# Reading a binder interface on a MmyB-like regulator

Let's begin with a phenylalanine. It sits on a loop of our target, offering its aromatic ring to a binder, in a site that also holds aromatic strand residues and several arginines. The target is a MmyB-like transcription regulator ligand binding domain-containing protein from Mycobacteriaceae.

Here is the target sequence: MSHIATEIEAHRRESRIGTTQRHFRLDHPLCGASDVVLTPGADRVRVYVFRADQDGEITDFDVLSTVDGTTGPEDALARLGYAA

And here is our starting minibinder, 74 residues long: SLYTVELPRKDGSTVIIVVDEELYEELDDLRKEGATITVHESKLEDGSPLVMIMARKGKSYLVLVVEEAKIIPN

Backbone model:
């Protein structure tokens, strides 16, 4: 059975180049993080994962995980073991 | 087309970043909307450098990852 990621909608802002970040809460911590922010890369086949607080604020700008060859944040989470 | 922009780091110092036209126009739009724009120099999990641009207006924020950024030292 996979773990669960639940999207938390907060003060998200769409950009001209698309929606860039989404906040998810994890029922099982990823490297100690229970809240993460996922941001697609410019080419949209890569997703960057950042540690976040419960309000969706990035707490560490050093990347927690990079997922290549994805179709988006849900696919990236699935590859990390989380159903969204 | 490539453009240069001068943006502040969190500590108030500035850097010059080379960006494409699409990002240049996005930054311009964000500034016109009253957002404060900062640069964060960070790392991928393998230690490779990464540049991030954060735009903030009140409680709202946007993070843009600049994968092929060229930083020109001041």
């Amino acid at each position: 059975m996979s773990h669960i990621a639940t999207e938390i909608e907060a003060h998200r802002r769409e950009s001209r180049i698309g929606t860039t970040q989404r906040h998810f809460r994890l029922d099982h911590p990823l490297c100690g993080a229970s809240d993460v922010v996922l941001t697609p890369g410019a080419d949209r086949v890569r997703v960057y994962v950042f540690r976040a607080d419960q309000d969706g604020e990035i707490t560490d700008f050093d990347v927690l995980s990079t997922v290549d060859g994805t179709t988006g944040p849900e696919d990236a989470l699935a590859r990390l073991g989380y159903a969204a | 087309s490539l453009y240069t922009v001068e943006l502040p780091r969190k500590d108030g110092s500035t850097v010059i970043i080379v960006v494409d036209e699409e990002l240049y126009e996005e930054l311009d739009d964000l500034r016109k909307e009253g957002a404060t724009i900062t640069v964060h120099e960070s790392k991928l999990e393998d230690g490779s450098p990464l540049v991030m641009i954060m735009a903030r207006k009140g409680k709202s924020y946007l993070v843009l990852v600049v994968e092929e950024a060229k930083i020109i030292p001041n």

All the structures and binding effects we discuss are computed, and none is measured.

At the start, the binder's first helix lies against target Arg13, Ser15, Arg16 and Ile17. Its third and fourth strands cover that phenylalanine, target Phe61, and its fifth strand makes backbone hydrogen bonds to target Gln21. Each trial makes substitutions in the binder, starting from the best design so far, which we call the reference.

## Trial 1

We change Arg56 to Ala and Leu62 to Ala. The arginine, on strand four, forms a salt bridge with target Glu57; the leucine, on strand five, touches target Ser15. Predicted binding is reduced. Ala62 still reaches that serine, but Ala56 has no lasting partner, so the missing bridge may contribute.

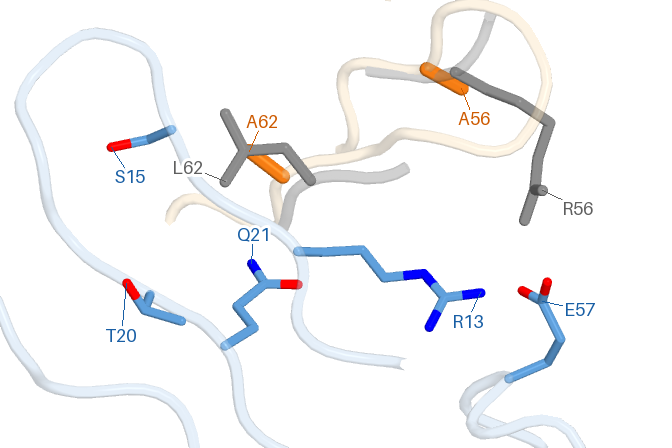
Leu62 to Ala and Arg56 to Ala, with old side chains gray, new ones orange, and target residues, including Ser15 and Glu57, blue. Only one of the repeated predictions is pictured each time, with dashes for its possible hydrogen bonds; a bond that most other predictions lack is treated as absent in the text.

## Trial 2

Next come Glu25 to Phe, where the helix pairs with target Arg16, and Val65 to Ile, where strand five meets target Tyr48. The variant scores about level with the reference, which stays. Ile65 adds target Phe50, while Phe25 loses the salt bridge. Perhaps gain and loss cancel.

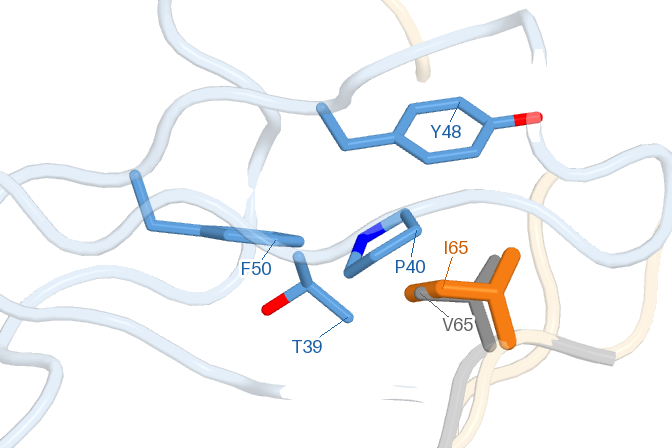
Val65 to Ile beside target Tyr48 and Phe50.

## Trial 3

Now take Val63 to Leu and Val65 to Pro, on strand five. These valines rest against target Ile58 and Tyr48, respectively. Computed binding goes up sharply, and this becomes the reference. Leu63 keeps the old contacts and adds packing against target Gln21 and Phe50, while Pro65 adds target Gly41. The longer leucine plausibly fills space that valine leaves open, though we cannot separate the two substitutions.

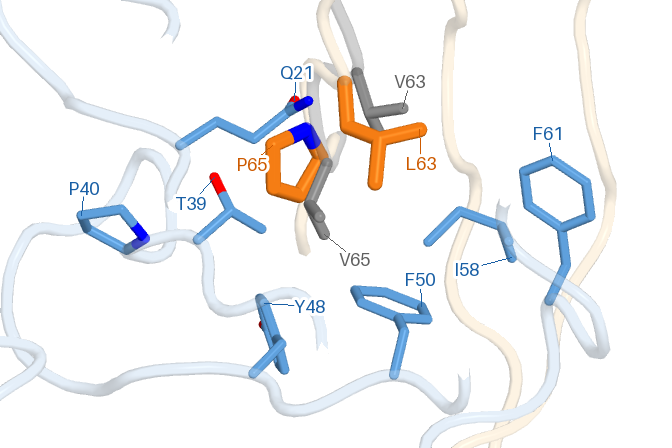
Val63 to Leu and Val65 to Pro among target Gln21, Tyr48, Phe50 and Ile58.

## Trial 4

His40 to Met and Ser42 to Ala alter strand three where it meets target Phe61. With them come Leu62 to Ala, beside target Arg13 and Ser15, and Leu63 to Val, against target Gln21, Phe50 and Ile58. The modelled interface deteriorates. Ala42 loses a hydrogen bond, Ala62 loses target Arg13, and Val63 trades its packing partners for target Phe61. The smaller side chains probably fit more loosely.

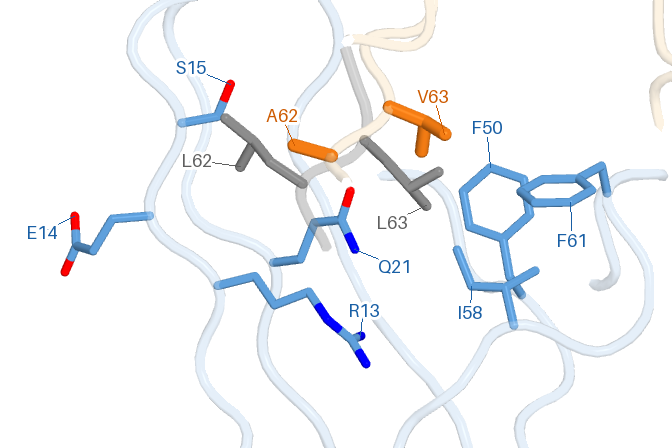
Leu63 to Val and Leu62 to Ala near target Arg13, Gln21 and Phe50.

## Trial 5

We try Met52 to Ile, on strand four against target Phe50, and Lys70 to Glu, on strand six with no steady partner. Predicted binding is improved, and both carry forward. Ile52 touches target Phe50 and Phe61, suggesting that a branched hydrocarbon suits these rings. Glu70 stays out of contact, although its charge could matter at a distance.

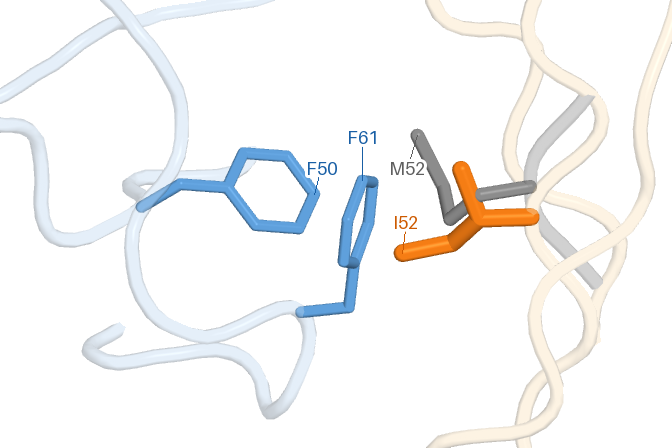
Met52 to Ile with target Phe50 and Phe61.

## Trial 6

Glu45 to Asp shortens a loop residue hydrogen bonded to target Thr66, and Pro65 to Ile replaces a neighbour of target Tyr48. Predicted binding is essentially unchanged, so we keep the reference. Asp45 preserves the hydrogen bonds, and Ile65 adds target Thr39 and Phe50. Position 65 seems to accept different nonpolar shapes.

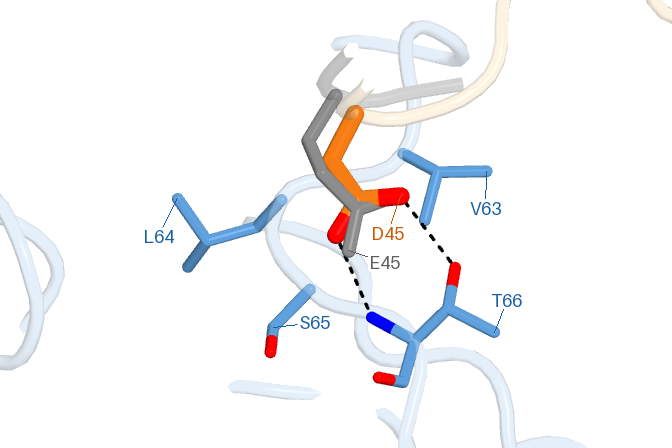
Glu45 to Asp near target Ser65 and Thr66.

## Trial 7

Consider Lys43 to Ser with Ile52 to Gln. The strand-three lysine bonds to target Asp62 and Val63; the isoleucine lies against target Phe50 and Phe61. This scores far below the reference. No reliable bound arrangement emerges, so we have no new contacts to read. Burying a polar amide against aromatic rings is one likely cost.

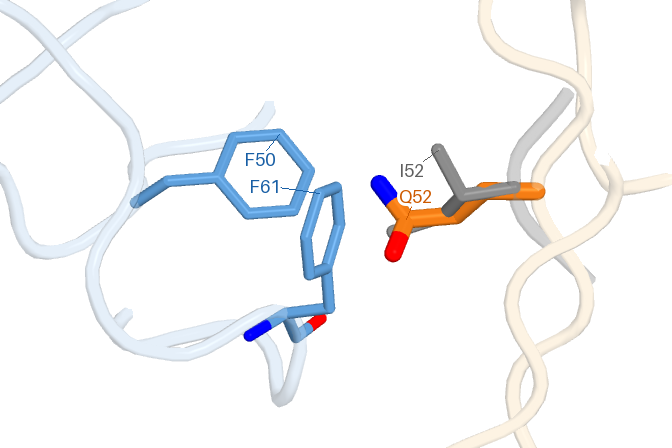
Ile52 to Gln, overlaid on the reference pose, beside target Phe50 and Phe61.

## Trial 8

Asp29 to Arg changes a helix residue currently without a partner. Ser42 to Val and Lys43 to Gln change neighbours of target Phe61 and Asp62, respectively. Tyr61 to Ser removes a ring touching target Gln21, Gly56 and Ile58. The modelled interface improves, and we carry all four forward.

The binder shifts. Ser61 makes backbone hydrogen bonds to target Arg13, Gln21 and Glu57, and its hydroxyl also bonds to that glutamate. Val42 rests on target Phe61, Arg29 meets target Arg16 despite their like charges, and Gln43 disengages. A small residue at 61 may let the strand settle closer, but the result belongs to the whole set.

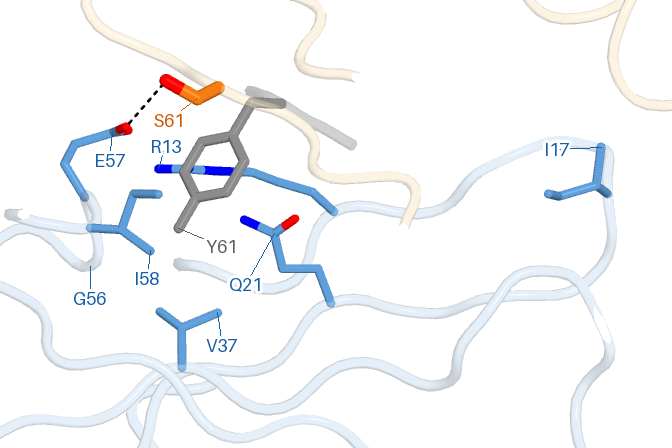
Tyr61 to Ser among target Arg13, Gln21 and Glu57.

## Trial 9

Here we have Glu22 to Thr, Val42 to Phe, Glu45 to Trp and Ser60 to Lys. Beforehand, helix residue Glu22 meets target Ile17 and Arg44, Val42 touches target Phe61, Glu45 is free, and strand-five Ser60 bonds to target Arg13. Computed binding goes down steeply. Phe42 and Trp45 gain contacts, but Thr22 loses a salt bridge and Lys60 puts positive charge beside target Arg13. Electrostatics may outweigh the added packing.

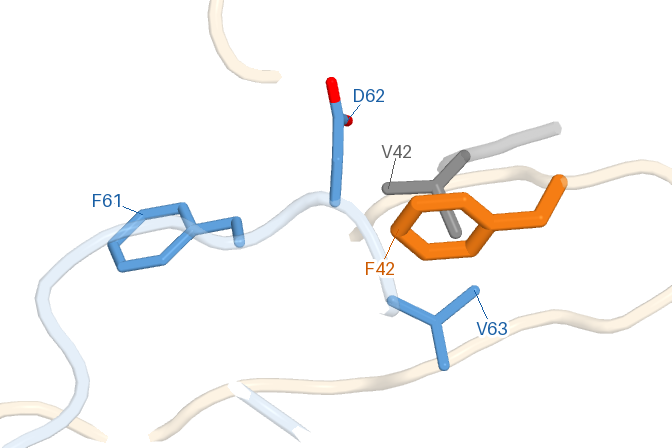
Val42 to Phe beside target Phe61, Asp62 and Val63.

## Trial 10

The substitutions are Glu45 to Val, Ser60 to Tyr, Val66 to Trp and Glu67 to Arg. Glu45 is free, Ser60 bonds to target Arg13, and Val66 grazes target Ala42. Loop residue Glu67 hydrogen bonds to target Tyr48 and the backbone of target Ala42 and Asp43. Predicted binding is greatly reduced, and the binder cannot be placed with confidence. One possible cause is that arginine cannot accept hydrogen bonds as glutamate does.

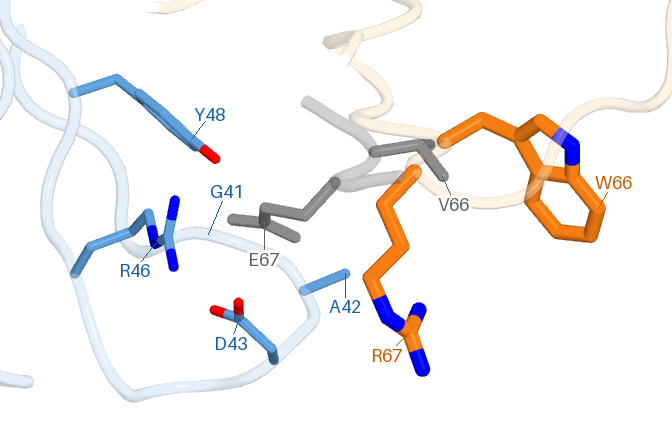
Glu67 to Arg and Val66 to Trp with target Ala42, Asp43, Arg46 and Tyr48.

## Trial 11

We pair Arg29 to Asp, next to target Arg16, with Leu62 to Ala, against target Arg13, Ser15 and Gln21. The pair scores far below the reference. Asp29 finds no steady partner, Ala62 touches target Ile17 instead, and neighbouring hydrogen bonds to target Arg13 disappear. The leucine's bulk may hold this stretch in place.

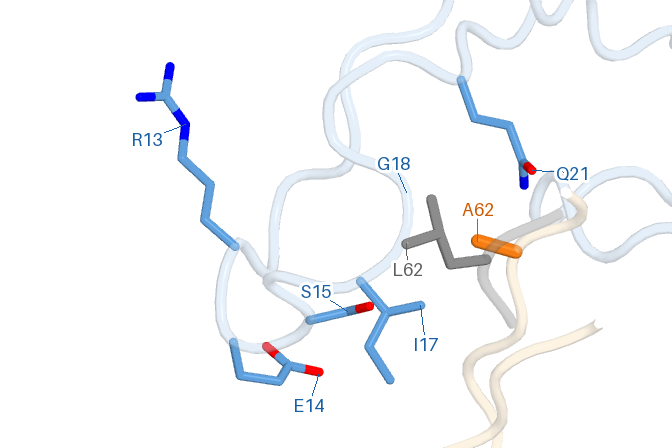
Leu62 to Ala near target Arg13, Ser15, Ile17 and Gln21.

## Trial 12

What about Glu26 to Trp and Glu67 to Trp? The first glutamate bonds from the helix to the backbone of target Arg16, the second to target Ala42, Asp43 and Tyr48. The modelled interface deteriorates badly. Trp26 keeps some packing without the hydrogen bond, and Trp67 makes no lasting contact. Bulk appears a poor replacement for these carboxylates.

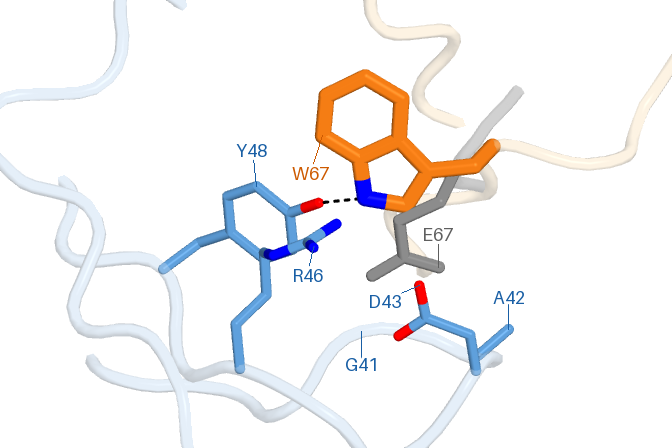
Glu67 to Trp beside target Ala42, Asp43 and Tyr48.

## Trial 13

Lys59 to Glu changes a loop residue that only brushes target Glu57, while Leu63 to Met changes our contact with target Gln21, Phe50 and Ile58. Computed binding goes down a long way. Met63 keeps its backbone bond to target Gln21 but stops packing against it, and Glu59 remains near target Glu57. Poorer fit and charge repulsion are both plausible.

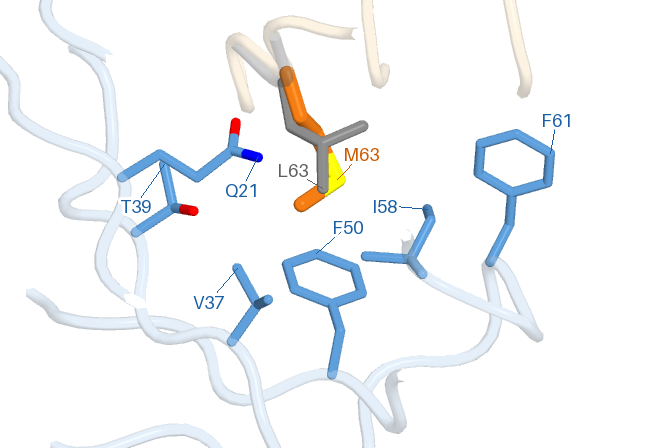
Leu63 to Met among target Gln21, Phe50 and Ile58.

## Trial 14

We combine His40 to Leu at target Phe61, Ser60 to His at target Arg13, Leu63 to Val at target Gln21, Phe50 and Ile58, and Pro65 to Val at target Thr39, Gly41, Ala42 and Tyr48. Predicted binding is strongly reduced. Leu40 keeps its partner, and His60 switches to target Glu57. Val63 stops packing against target Gln21 and Ile58, while Val65 retains only target Tyr48. Strand five seems less well seated.

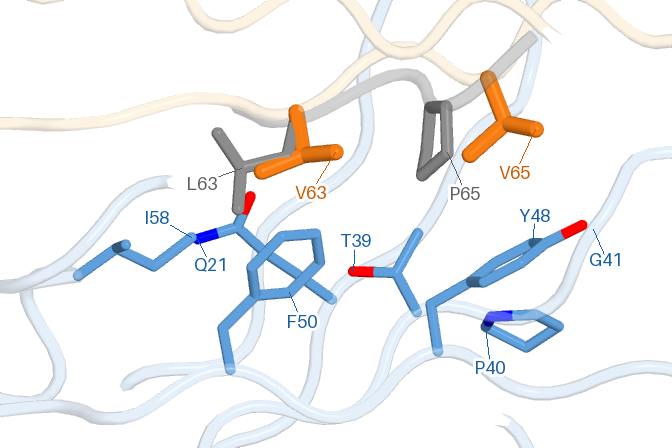
Leu63 to Val and Pro65 to Val near target Gln21, Thr39, Tyr48 and Phe50.

## Trial 15

Glu22 to Trp replaces the salt-bridge partner of target Arg44, and Leu62 to Asn replaces a side chain lying across target Arg13, Ser15 and Gln21. This design scores far below the reference. Trp22 keeps only target Ile17, and Asn62 hardly reaches the surface. A short amide probably cannot supply leucine's packing.

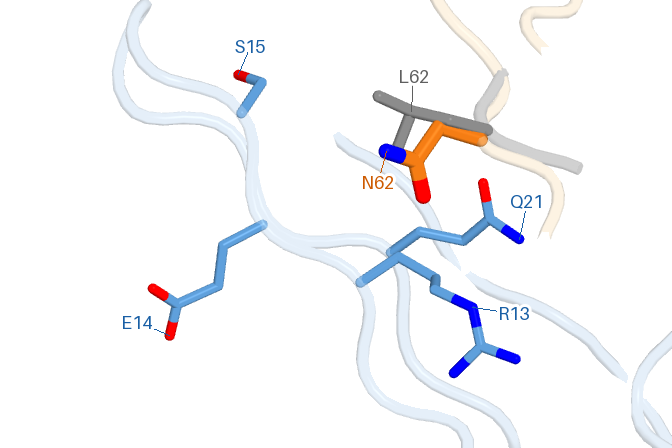
Leu62 to Asn with target Arg13, Glu14, Ser15 and Gln21.

## Trial 16

Now we take Ser61 to Gln and Glu67 to Tyr. The serine bonds to target Arg13, Gln21 and Glu57, the glutamate to target Ala42, Asp43 and Tyr48. The modelled interface deteriorates sharply. Gln61 gains target Ile58 but loses backbone bonds to target Gln21 and Glu57, and Tyr67 simply leans on target Ala42. Lost hydrogen bonding at either position could be responsible.

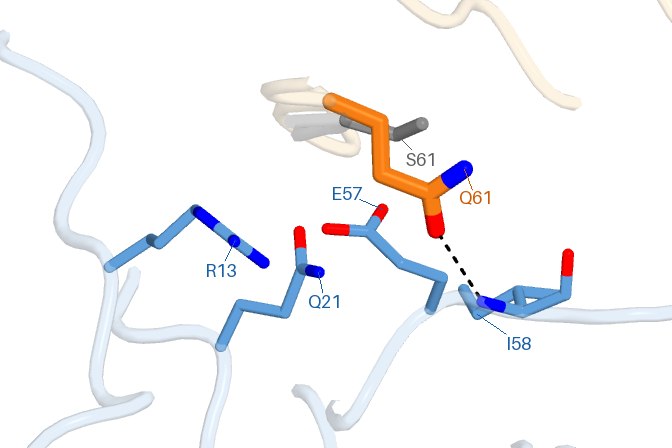
Ser61 to Gln among target Arg13, Gln21, Glu57 and Ile58.

## Trial 17

Glu22 to Gly removes a side chain touching target Ile17 and Arg44, and Ile52 to Val trims one touching target Phe50 and Phe61. Computed binding holds about steady, and the reference stays. Val52 still reaches both rings. Gly22 gives up the salt bridge, which suggests that it is dispensable and that trials 9 and 15 suffer mainly from their other substitutions.

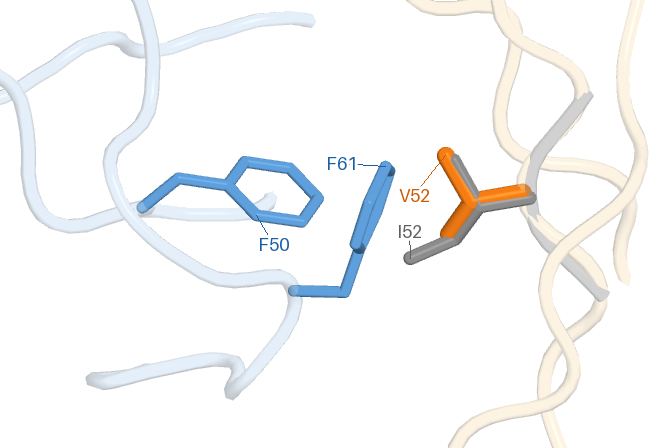
Ile52 to Val beside target Phe50 and Phe61.

## Trial 18

We try Ser60 to Thr, at the hydrogen bond to target Arg13, and Leu63 to Phe, against target Gln21, Phe50 and Ile58. Predicted binding is greatly reduced. Thr60 touches the arginine without bonding to it, and Phe63 gains target Phe61 but stops packing against target Gln21. Either larger side chain may disturb the strand's fit.

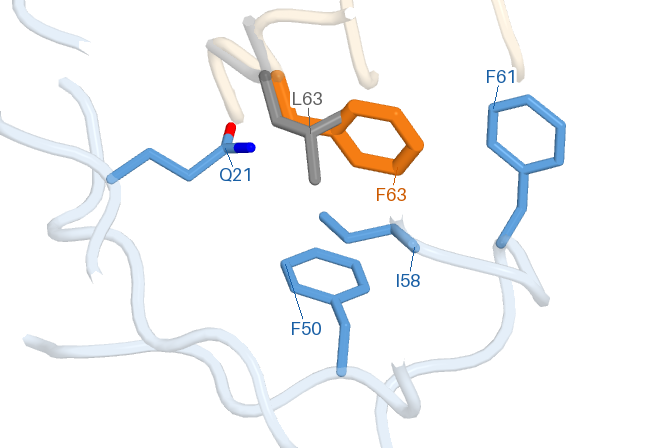
Leu63 to Phe among target Gln21, Phe50, Ile58 and Phe61.

## What this target wants

The best design comes from trial 8 and scores far above the start, with a confidently predicted interface. It carries Asp29 to Arg, Ser42 to Val, Lys43 to Gln, Met52 to Ile, Tyr61 to Ser, Val63 to Leu, Val65 to Pro and Lys70 to Glu.

Here is its sequence: SLYTVELPRKDGSTVIIVVDEELYEELDRLRKEGATITVHEVQLEDGSPLVIIMARKGKSSLLLPVEEAEIIPN

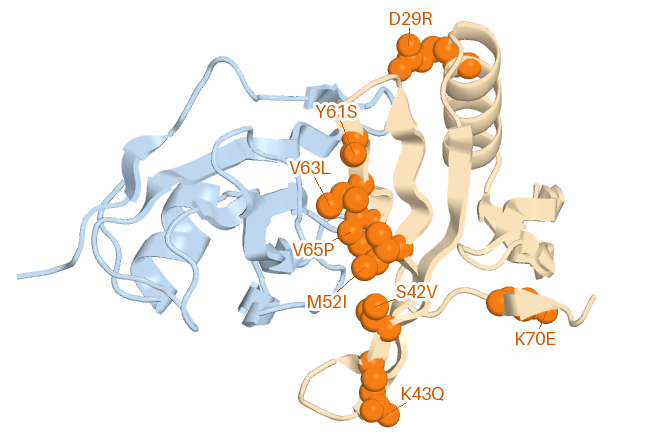
The whole final complex, with the target pale blue, the binder pale orange, and side chains that differ from the start as orange spheres.

Every trial changes several residues, so preferences at single positions are inferences. The predictions favor a closely seated fifth strand: small, hydrogen-bonding serines at binder positions 60 and 61, Leu62 across target Arg13 and Ser15, and Leu63 against target Gln21, Phe50 and Ile58. They favor proline or isoleucine at 65, isoleucine or valine at 52 against the target's phenylalanines, and glutamates at 26 and 67 to accept hydrogen bonds from the target's loop backbone.

They argue against shrinking binder Leu62, reshaping Leu63, enlarging the serines, making position 52 polar, or exchanging Glu67 for an aromatic or positive side chain.